The target is GcrA cell cycle regulator, from Hyphomicrobiales.

Its sequence, which may be one domain of the protein: MTKPIESWKNTYTAPELAAKYGLTIDQARAVISSNGPSRHGCEIGATAFRNALKMRAARSARTPPGEGIPHP

The starting binder, a minibinder of 93 residues: SELEEIIEFFEALSASLLANFIHEFEGKDIDPKFVNDVVSRISSILIENVAKLKKAAKSPKEFEEAKEEIVEEFINALERLNRWVEKKLKKSQ

The two are predicted to dock like this:
């Protein structure tokens, strides 16, 4: 209700950003809300959001869960 | 678990806003104290809201009732921080 953003015309809609970056609609809405409204801000934010999820997944796959034996 | 998924979401959204700030600061002579303040504010927002989630998660009923509000508060806090940084950068131009 009190958001300063008045228009999202030609920036990104949540479905468009979600489709472009492989995000859920709710994730895309959050990125637009916190990083937007500009297209540039949404693109930087969505890229970093996706990369953060990828880096966590990659770290979990490479880092052993303790002093245990690595998978191979 | 849903708790871990929401925490990952908070971390990823914080990283997204931080990346925007780093991009905005690139090539400008930004006061290092201001940069540190911004990073500290993002960290505080993240830590405080993760703590709220974890506290709510001790009860499945409480978690289901509170999780959406906590998520909205987190997003709104980041949005307010973004507006605050924008104002600071525009006034320094």

Nothing here has been measured in a lab: the structures are computed, and each effect is called from how a structure prediction model rates the interface.

Take the starting design as our first template, the running best on which each change is made. Rank Glu11→Asp/Leu13→Glu/Arg83→Lys against it: which binds the target more strongly? In the template, Glu11 on the binder's first helix forms a salt bridge with the target's Arg56. Leu13, on the same helix, sits against the target's Ala30, Val31 and Phe49, and Arg83 on the third helix hydrogen-bonds to the backbone of the target's Gly36. The template is predicted to bind far more strongly. The model finds no placement of the variant it trusts, so there are no new contacts to read. A charged Glu13 facing an oily patch is a likely problem, but three changes came together and none can be blamed alone. The template stays.

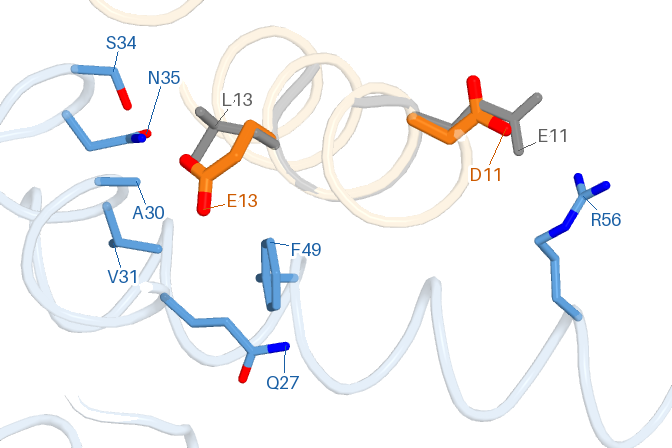
Leu13→Glu and Glu11→Asp laid onto the template's pose, near the target's Ala30, Val31, Phe49 and Arg56, with the old side chains gray, the new ones orange and the target's residues blue. Each close-up shows one of several predicted models, with close polar atoms joined by dashes; some don't hold up in repeat predictions, and the text doesn't count them.

In what direction, if any, would Ala12→Met/Leu13→Val/Leu78→Asp move binding to the target? Ala12 is a small residue on the first helix, tucked against the target's Phe49 and Leu53. Leu13 has the contacts we just saw, and Leu78, on the third helix, makes only slight contact with the target's Ser34. Downward, and by a large step, says the prediction. Again the model offers no dependable pose. Perhaps the larger Met12 crowds a space that suited alanine, but the trial cannot separate that from the other two changes. The template is unchanged.

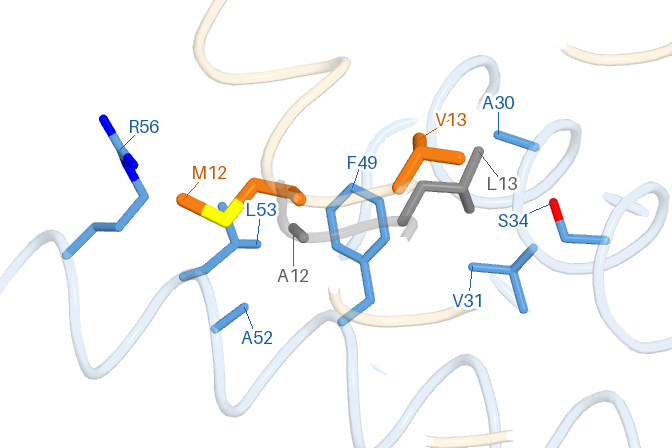
Ala12→Met and Leu13→Val near the target's Ala30, Val31, Phe49 and Leu53.

Could Phe9→Ile weaken the interaction with the target? Phe9 lies on the first helix, its ring against the target's Ala30 and Phe49. Yes, it is expected to weaken it greatly. The model can no longer place the binder with confidence, and this time a single change is responsible. Isoleucine is just as oily, so the likely loss is the flat aromatic ring, which suits a neighbor like Phe49. We keep the template.

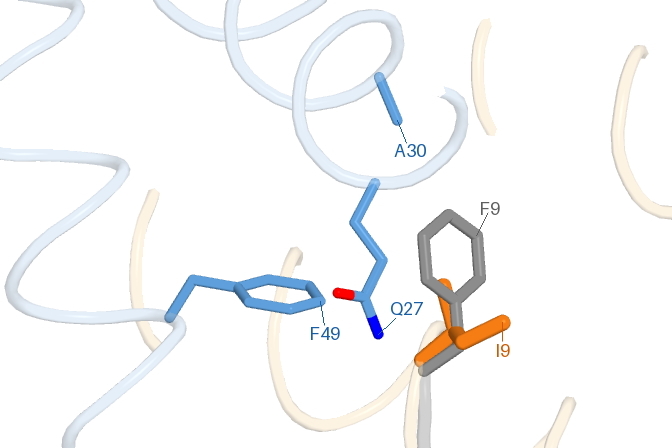
Phe9→Ile laid onto the template's pose, near the target's Gln27, Ala30 and Phe49.

Would ordering Arg83→Glu give me a better binder than I have now? Arg83, near the end of the third helix, holds the backbone of the target's Gly36 by a hydrogen bond. No, a worse binder, by the prediction. Glu83 finds no steady partner on the target. Two other contacts go as well: the hydrogen bond from Leu17's backbone to the target's Asn35, and Glu79's contact with the target's Ser33. A shorter side chain of opposite charge is probably a poor stand-in for arginine here. The template holds.

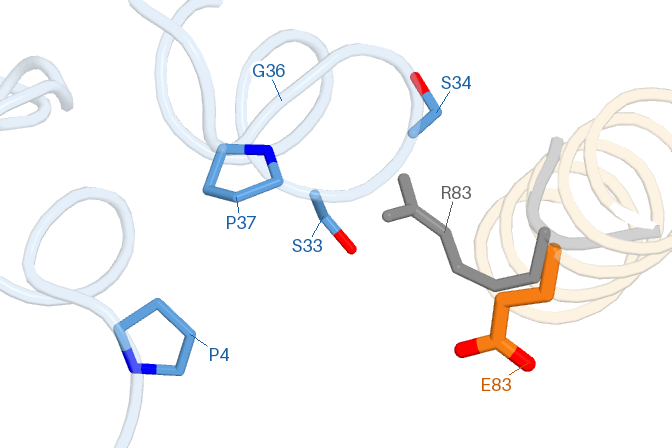
Arg83→Glu near the target's Ser33, Ser34, Gly36 and Pro37.

Is Ala15→Lys/Ser16→Ala/Arg83→Met tolerated without loss of affinity? All but Arg83 sit on the first helix. Ala15 lightly meets the target's Ala48 and Ala52, while Ser16 hydrogen-bonds to the target's Asn35 and rests on its Gly45 and Phe49. Arg83 still has its bond to Gly36. No, a large loss of affinity is predicted, and the model is left without a pose to rely on. Lys15 would bring charge to a pair of alanines, and Ala16 cannot make serine's side-chain hydrogen bond. Either may contribute, and the trial does not say which matters. The template carries on.

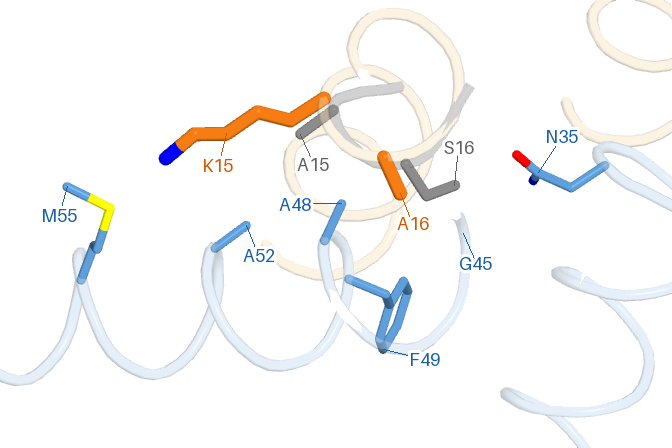
Ser16→Ala and Ala15→Lys laid onto the template's pose, near the target's Asn35, Gly45, Ala48, Phe49 and Ala52.

Would Leu13→Ala make the binder better? This is the leucine set against Ala30, Val31 and Phe49 of the target, now changed by itself. Probably not; it looks much worse, and the modelled complex loses its confident arrangement. Alanine is oily too, so oiliness alone does not seem to be enough. The likelier reason is size: the small side chain leaves space that leucine filled. The template remains.

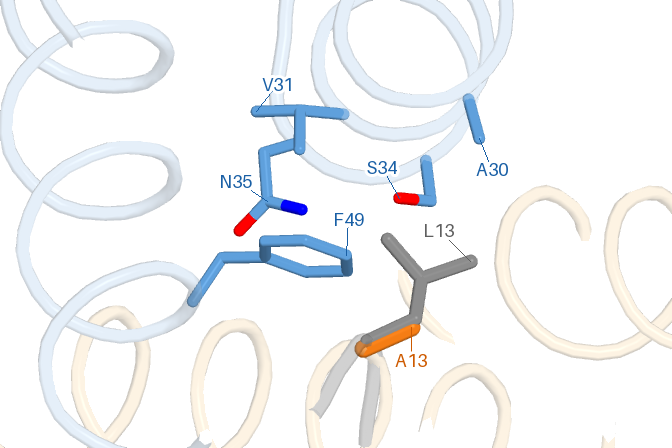
Leu13→Ala laid onto the template's pose, near the target's Ala30, Val31, Ser34 and Phe49.

Rank Glu79→Gln against the template: which binds the target more strongly? Glu79, on the third helix, rests against the target's Ser33. Neither, according to the prediction; they look equivalent. Gln79 keeps that contact and adds a hydrogen bond to Ser33's backbone, while Ser16 gains one to the backbone of the target's Gly45. So extra hydrogen bonds in a model need not move the ranking, and losing the negative charge seems to cost nothing. The template is not replaced.

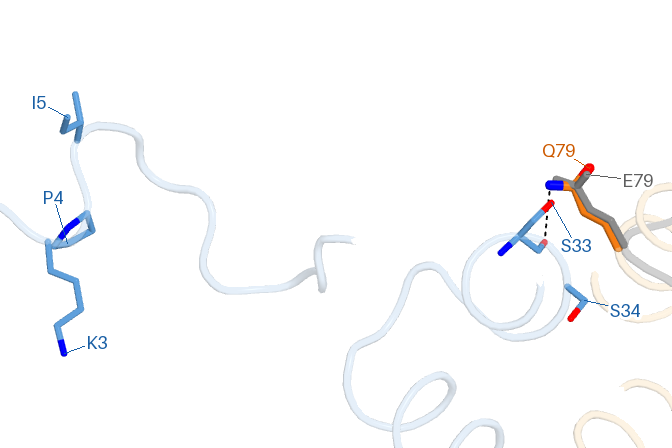
Glu79→Gln near the target's Lys3, Pro4, Ser33 and Ser34.

In what direction, if any, would Ile7→Val/Glu8→Gly/Ala15→Val move binding to the target? All three are on the first helix. Ile7 has no steady contact with the target, Glu8 only grazes its Leu53 and Arg56, and Ala15 lightly meets Ala48 and Ala52. Upward, by the prediction. Val15 now sits firmly against Ala52, and the backbone of Glu4 gains a hydrogen bond to Arg56, though Leu17's backbone loses its bond to Asn35. Val7 and Gly8 touch the target no more than their predecessors did. A somewhat larger oily side chain plausibly suits the alanines, but the three changes share the credit. All three are carried forward in a new template.

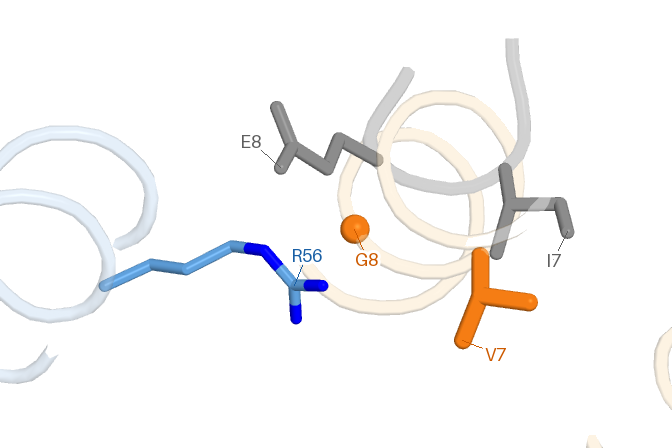
Glu8→Gly and Ile7→Val near the target's Arg56.

Could Ile75→Thr weaken the interaction with the target? Ile75, on the third helix, lies against the target's Ala30. Yes, it likely weakens it. Thr75 has no steady contact, and the binder also loses Glu79's contact with Ser33 and Arg83's hydrogen bond to Gly36. Threonine is smaller and more polar, which probably makes it a weaker partner for an alanine. The template stands.

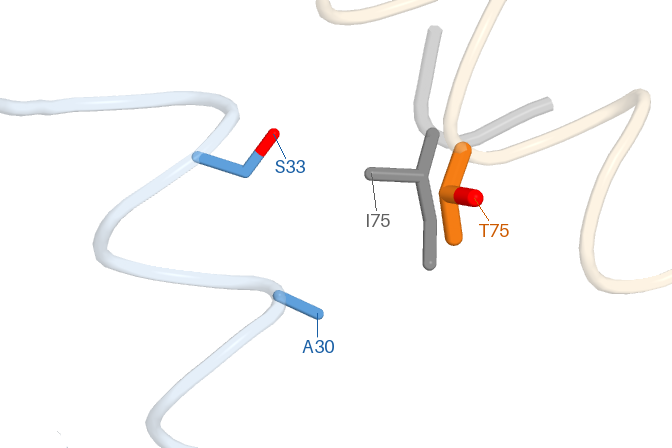
Ile75→Thr near the target's Ala30 and Ser33.

Would ordering Glu79→Lys give me a better binder than I have now? In the current template, Glu79 both touches the target's Ser33 and hydrogen-bonds to it. Yes, a better binder, the prediction says. Yet Lys79 itself makes only light contact with Ser33 and Ser34. The gains lie elsewhere: Leu13 now reaches Ser34, and Leu17's backbone regains its hydrogen bond to Asn35. Why lysine should bring this about, the contacts do not explain. Lys79 joins the template.

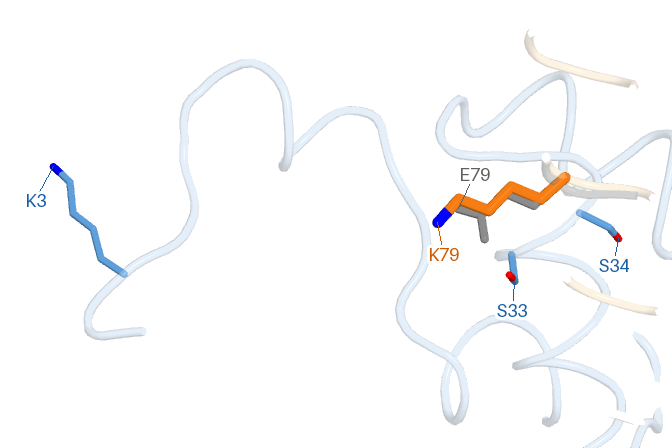
Glu79→Lys near the target's Lys3, Ser33 and Ser34.

Is Asn20→Trp/His23→Ser/Arg83→Ala tolerated without loss of affinity? Asn20, on the first helix, hydrogen-bonds to Asn35 and to the backbone of Gly41 on the target, and sits against Gly41 and Ile44. His23, a turn further along, hydrogen-bonds to the target's His40 and also meets Ile44. Arg83 has no steady contact in this template. No, affinity is predicted to be lost. Trp20 covers His40, Gly41 and Ile44 but makes neither of asparagine's hydrogen bonds, and Ser23 only brushes His40 and Ile44. Added bulk probably does not repay the lost polar contacts, though the changes are not separated. We return to the template.

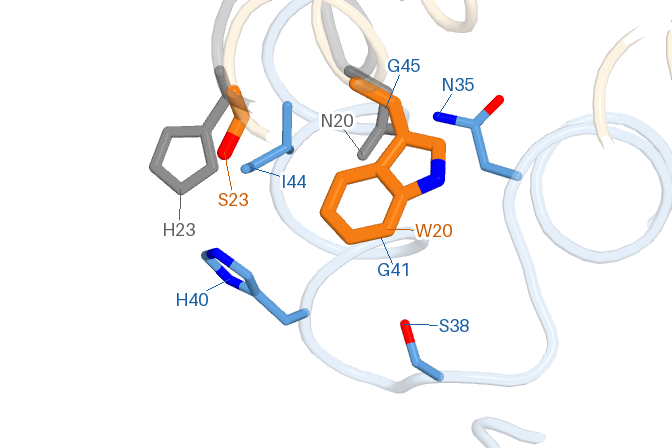
Asn20→Trp and His23→Ser near the target's Asn35, His40, Gly41 and Ile44.

Would Leu13→Met make the binder better? Leu13 now touches Ala30, Val31, Ser34 and Phe49 of the target. Probably not; it looks far worse. Yet Met13 keeps every one of those contacts except Ser34. Leu17 loses its contacts with Asn35, Asn20 loses Ile44, and Ser16 gains a hydrogen bond to Gly45's backbone. Methionine is oily but longer and unbranched, so shape may matter here; even so, the contacts do not account for so large a drop. The template survives.

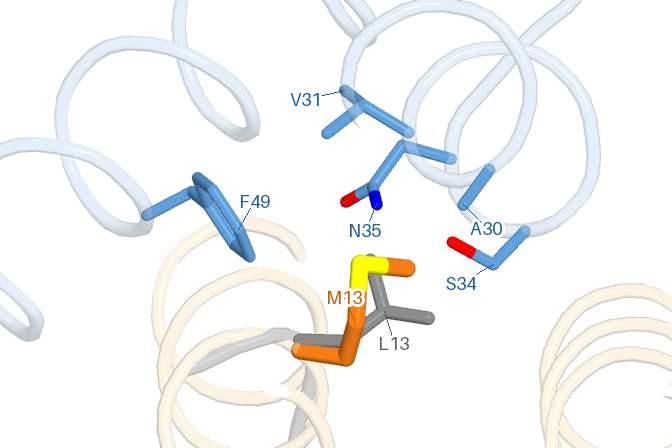
Leu13→Met near the target's Ala30, Val31, Ser34 and Phe49.

Rank Leu13→Ala/Asn82→His/Arg83→Pro against the template: which binds the target more strongly? Leu13 has its four neighbors, Asn82 on the third helix hydrogen-bonds to the backbone of the target's Ser34, and Arg83 has no steady contact. The template, by a wide margin, in the model's estimate. Ala13 keeps only Phe49, while His82 still makes the bond to Ser34. The shrunken side chain at 13 is a likely contributor, since that change alone was costly in the earlier template, but Pro83 and His82 are not cleared. Nothing is carried forward.

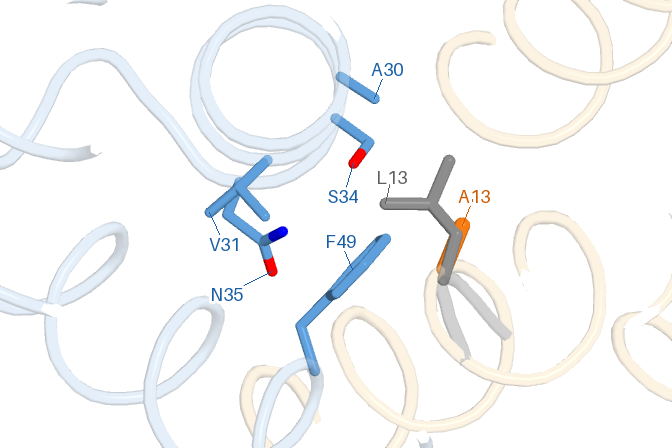
Leu13→Ala near the target's Ala30, Val31, Ser34 and Phe49.

In what direction, if any, would Glu64→Arg move binding to the target? Glu64 is on the third helix and has no steady contact with the target. No direction; binding is predicted to stay put. Arg64 touches nothing on the target either, and the only contact lost is Leu13's with Ser34. Even a reversed charge seems to matter little this far from the interface. The template is kept.

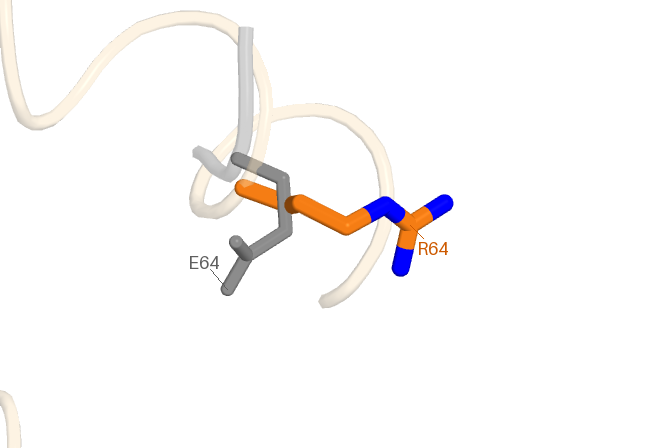
Glu64→Arg on the binder's third helix, with no target residue close enough to be drawn.

Could Phe9→Tyr/Leu13→His/Ile75→Thr weaken the interaction with the target? Phe9 sits against Ala30 and Phe49, Leu13 against its four neighbors, and Ile75 against Ala30. Yes, it likely weakens it severely. Tyr9 keeps both contacts and adds Gln27; His13 keeps Ala30 and Phe49 and hydrogen-bonds to Ser34, but loses Val31; Thr75 again has no steady contact. Polar groups in an oily patch are a plausible cause, though the share of each change is unknown. The template is unmoved.

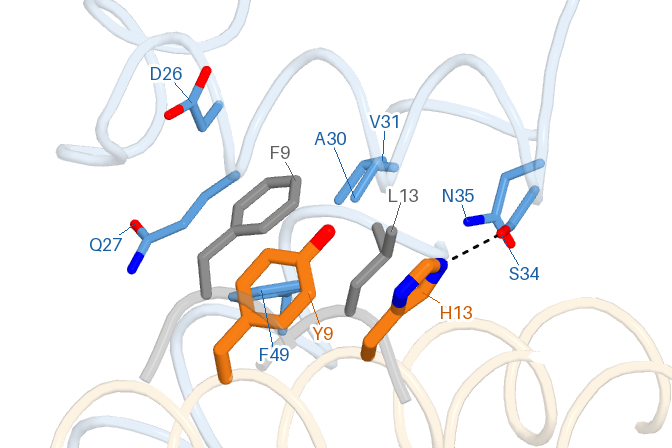
Leu13→His and Phe9→Tyr near the target's Gln27, Ala30, Val31, Ser34 and Phe49.

Would ordering Ile22→Leu/His23→Asn/Ile30→Val give me a better binder than I have now? Ile22 on the first helix and Ile30 in a loop have no steady contact with the target; His23 has its hydrogen bond to His40 and its contacts with His40 and Ile44. No, an equivalent binder, by the prediction. Asn23 keeps the hydrogen bond and still meets Ile44, which may be why the set is tolerated, and the other two swap one oily residue for another. The template is retained.

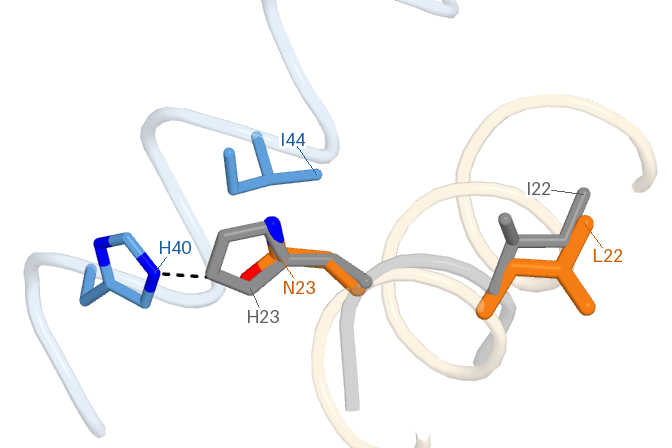
His23→Asn and Ile22→Leu near the target's His40 and Ile44.

So the overall best is the template with Lys79: the starting design plus Ile7→Val, Glu8→Gly, Ala15→Val and Glu79→Lys. It is predicted to bind better than the start.

The final sequence: SELEEIVGFFEALSVSLLANFIHEFEGKDIDPKFVNDVVSRISSILIENVAKLKKAAKSPKEFEEAKEEIVEEFINALKRLNRWVEKKLKKSQ

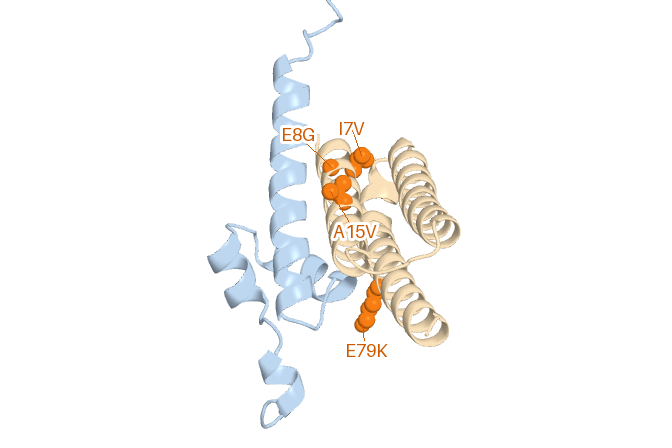
The whole final complex, with the target pale blue, the binder pale orange, and the side chains that differ from the start as orange spheres.

What, then, does this target want from a binder? The predictions favor a first helix with an oily face set against Ala30, Val31, Phe49 and Leu53 of the target. Position 13 is the most demanding: keep leucine, since alanine and methionine each cost a great deal alone, and every set that replaced it with something else also fell far. Position 9 wants phenylalanine rather than isoleucine; tyrosine was tried only in company, so it remains uncertain. Position 75 favors an oily isoleucine over threonine. Position 15 seems to welcome valine, and position 12 may need to stay small, but both hints come from combined changes.

Around that face, polar side chains are favored where they meet polar partners: Ser16 and Asn20 with Asn35, and residue 23 with His40, where asparagine appears to serve as well as histidine. Glu11 pairs sensibly with Arg56, though its role was never isolated. On the third helix, Asn82 holds Ser34's backbone, position 79 accepts glutamine and prefers lysine, and glutamate at 83 is best avoided. Above all, avoid putting charge or extra polarity into the oily patch, shrinking the side chain at 13, or trading hydrogen bonds for bulk at 20, while remembering that this last lesson rests on a mixed trial.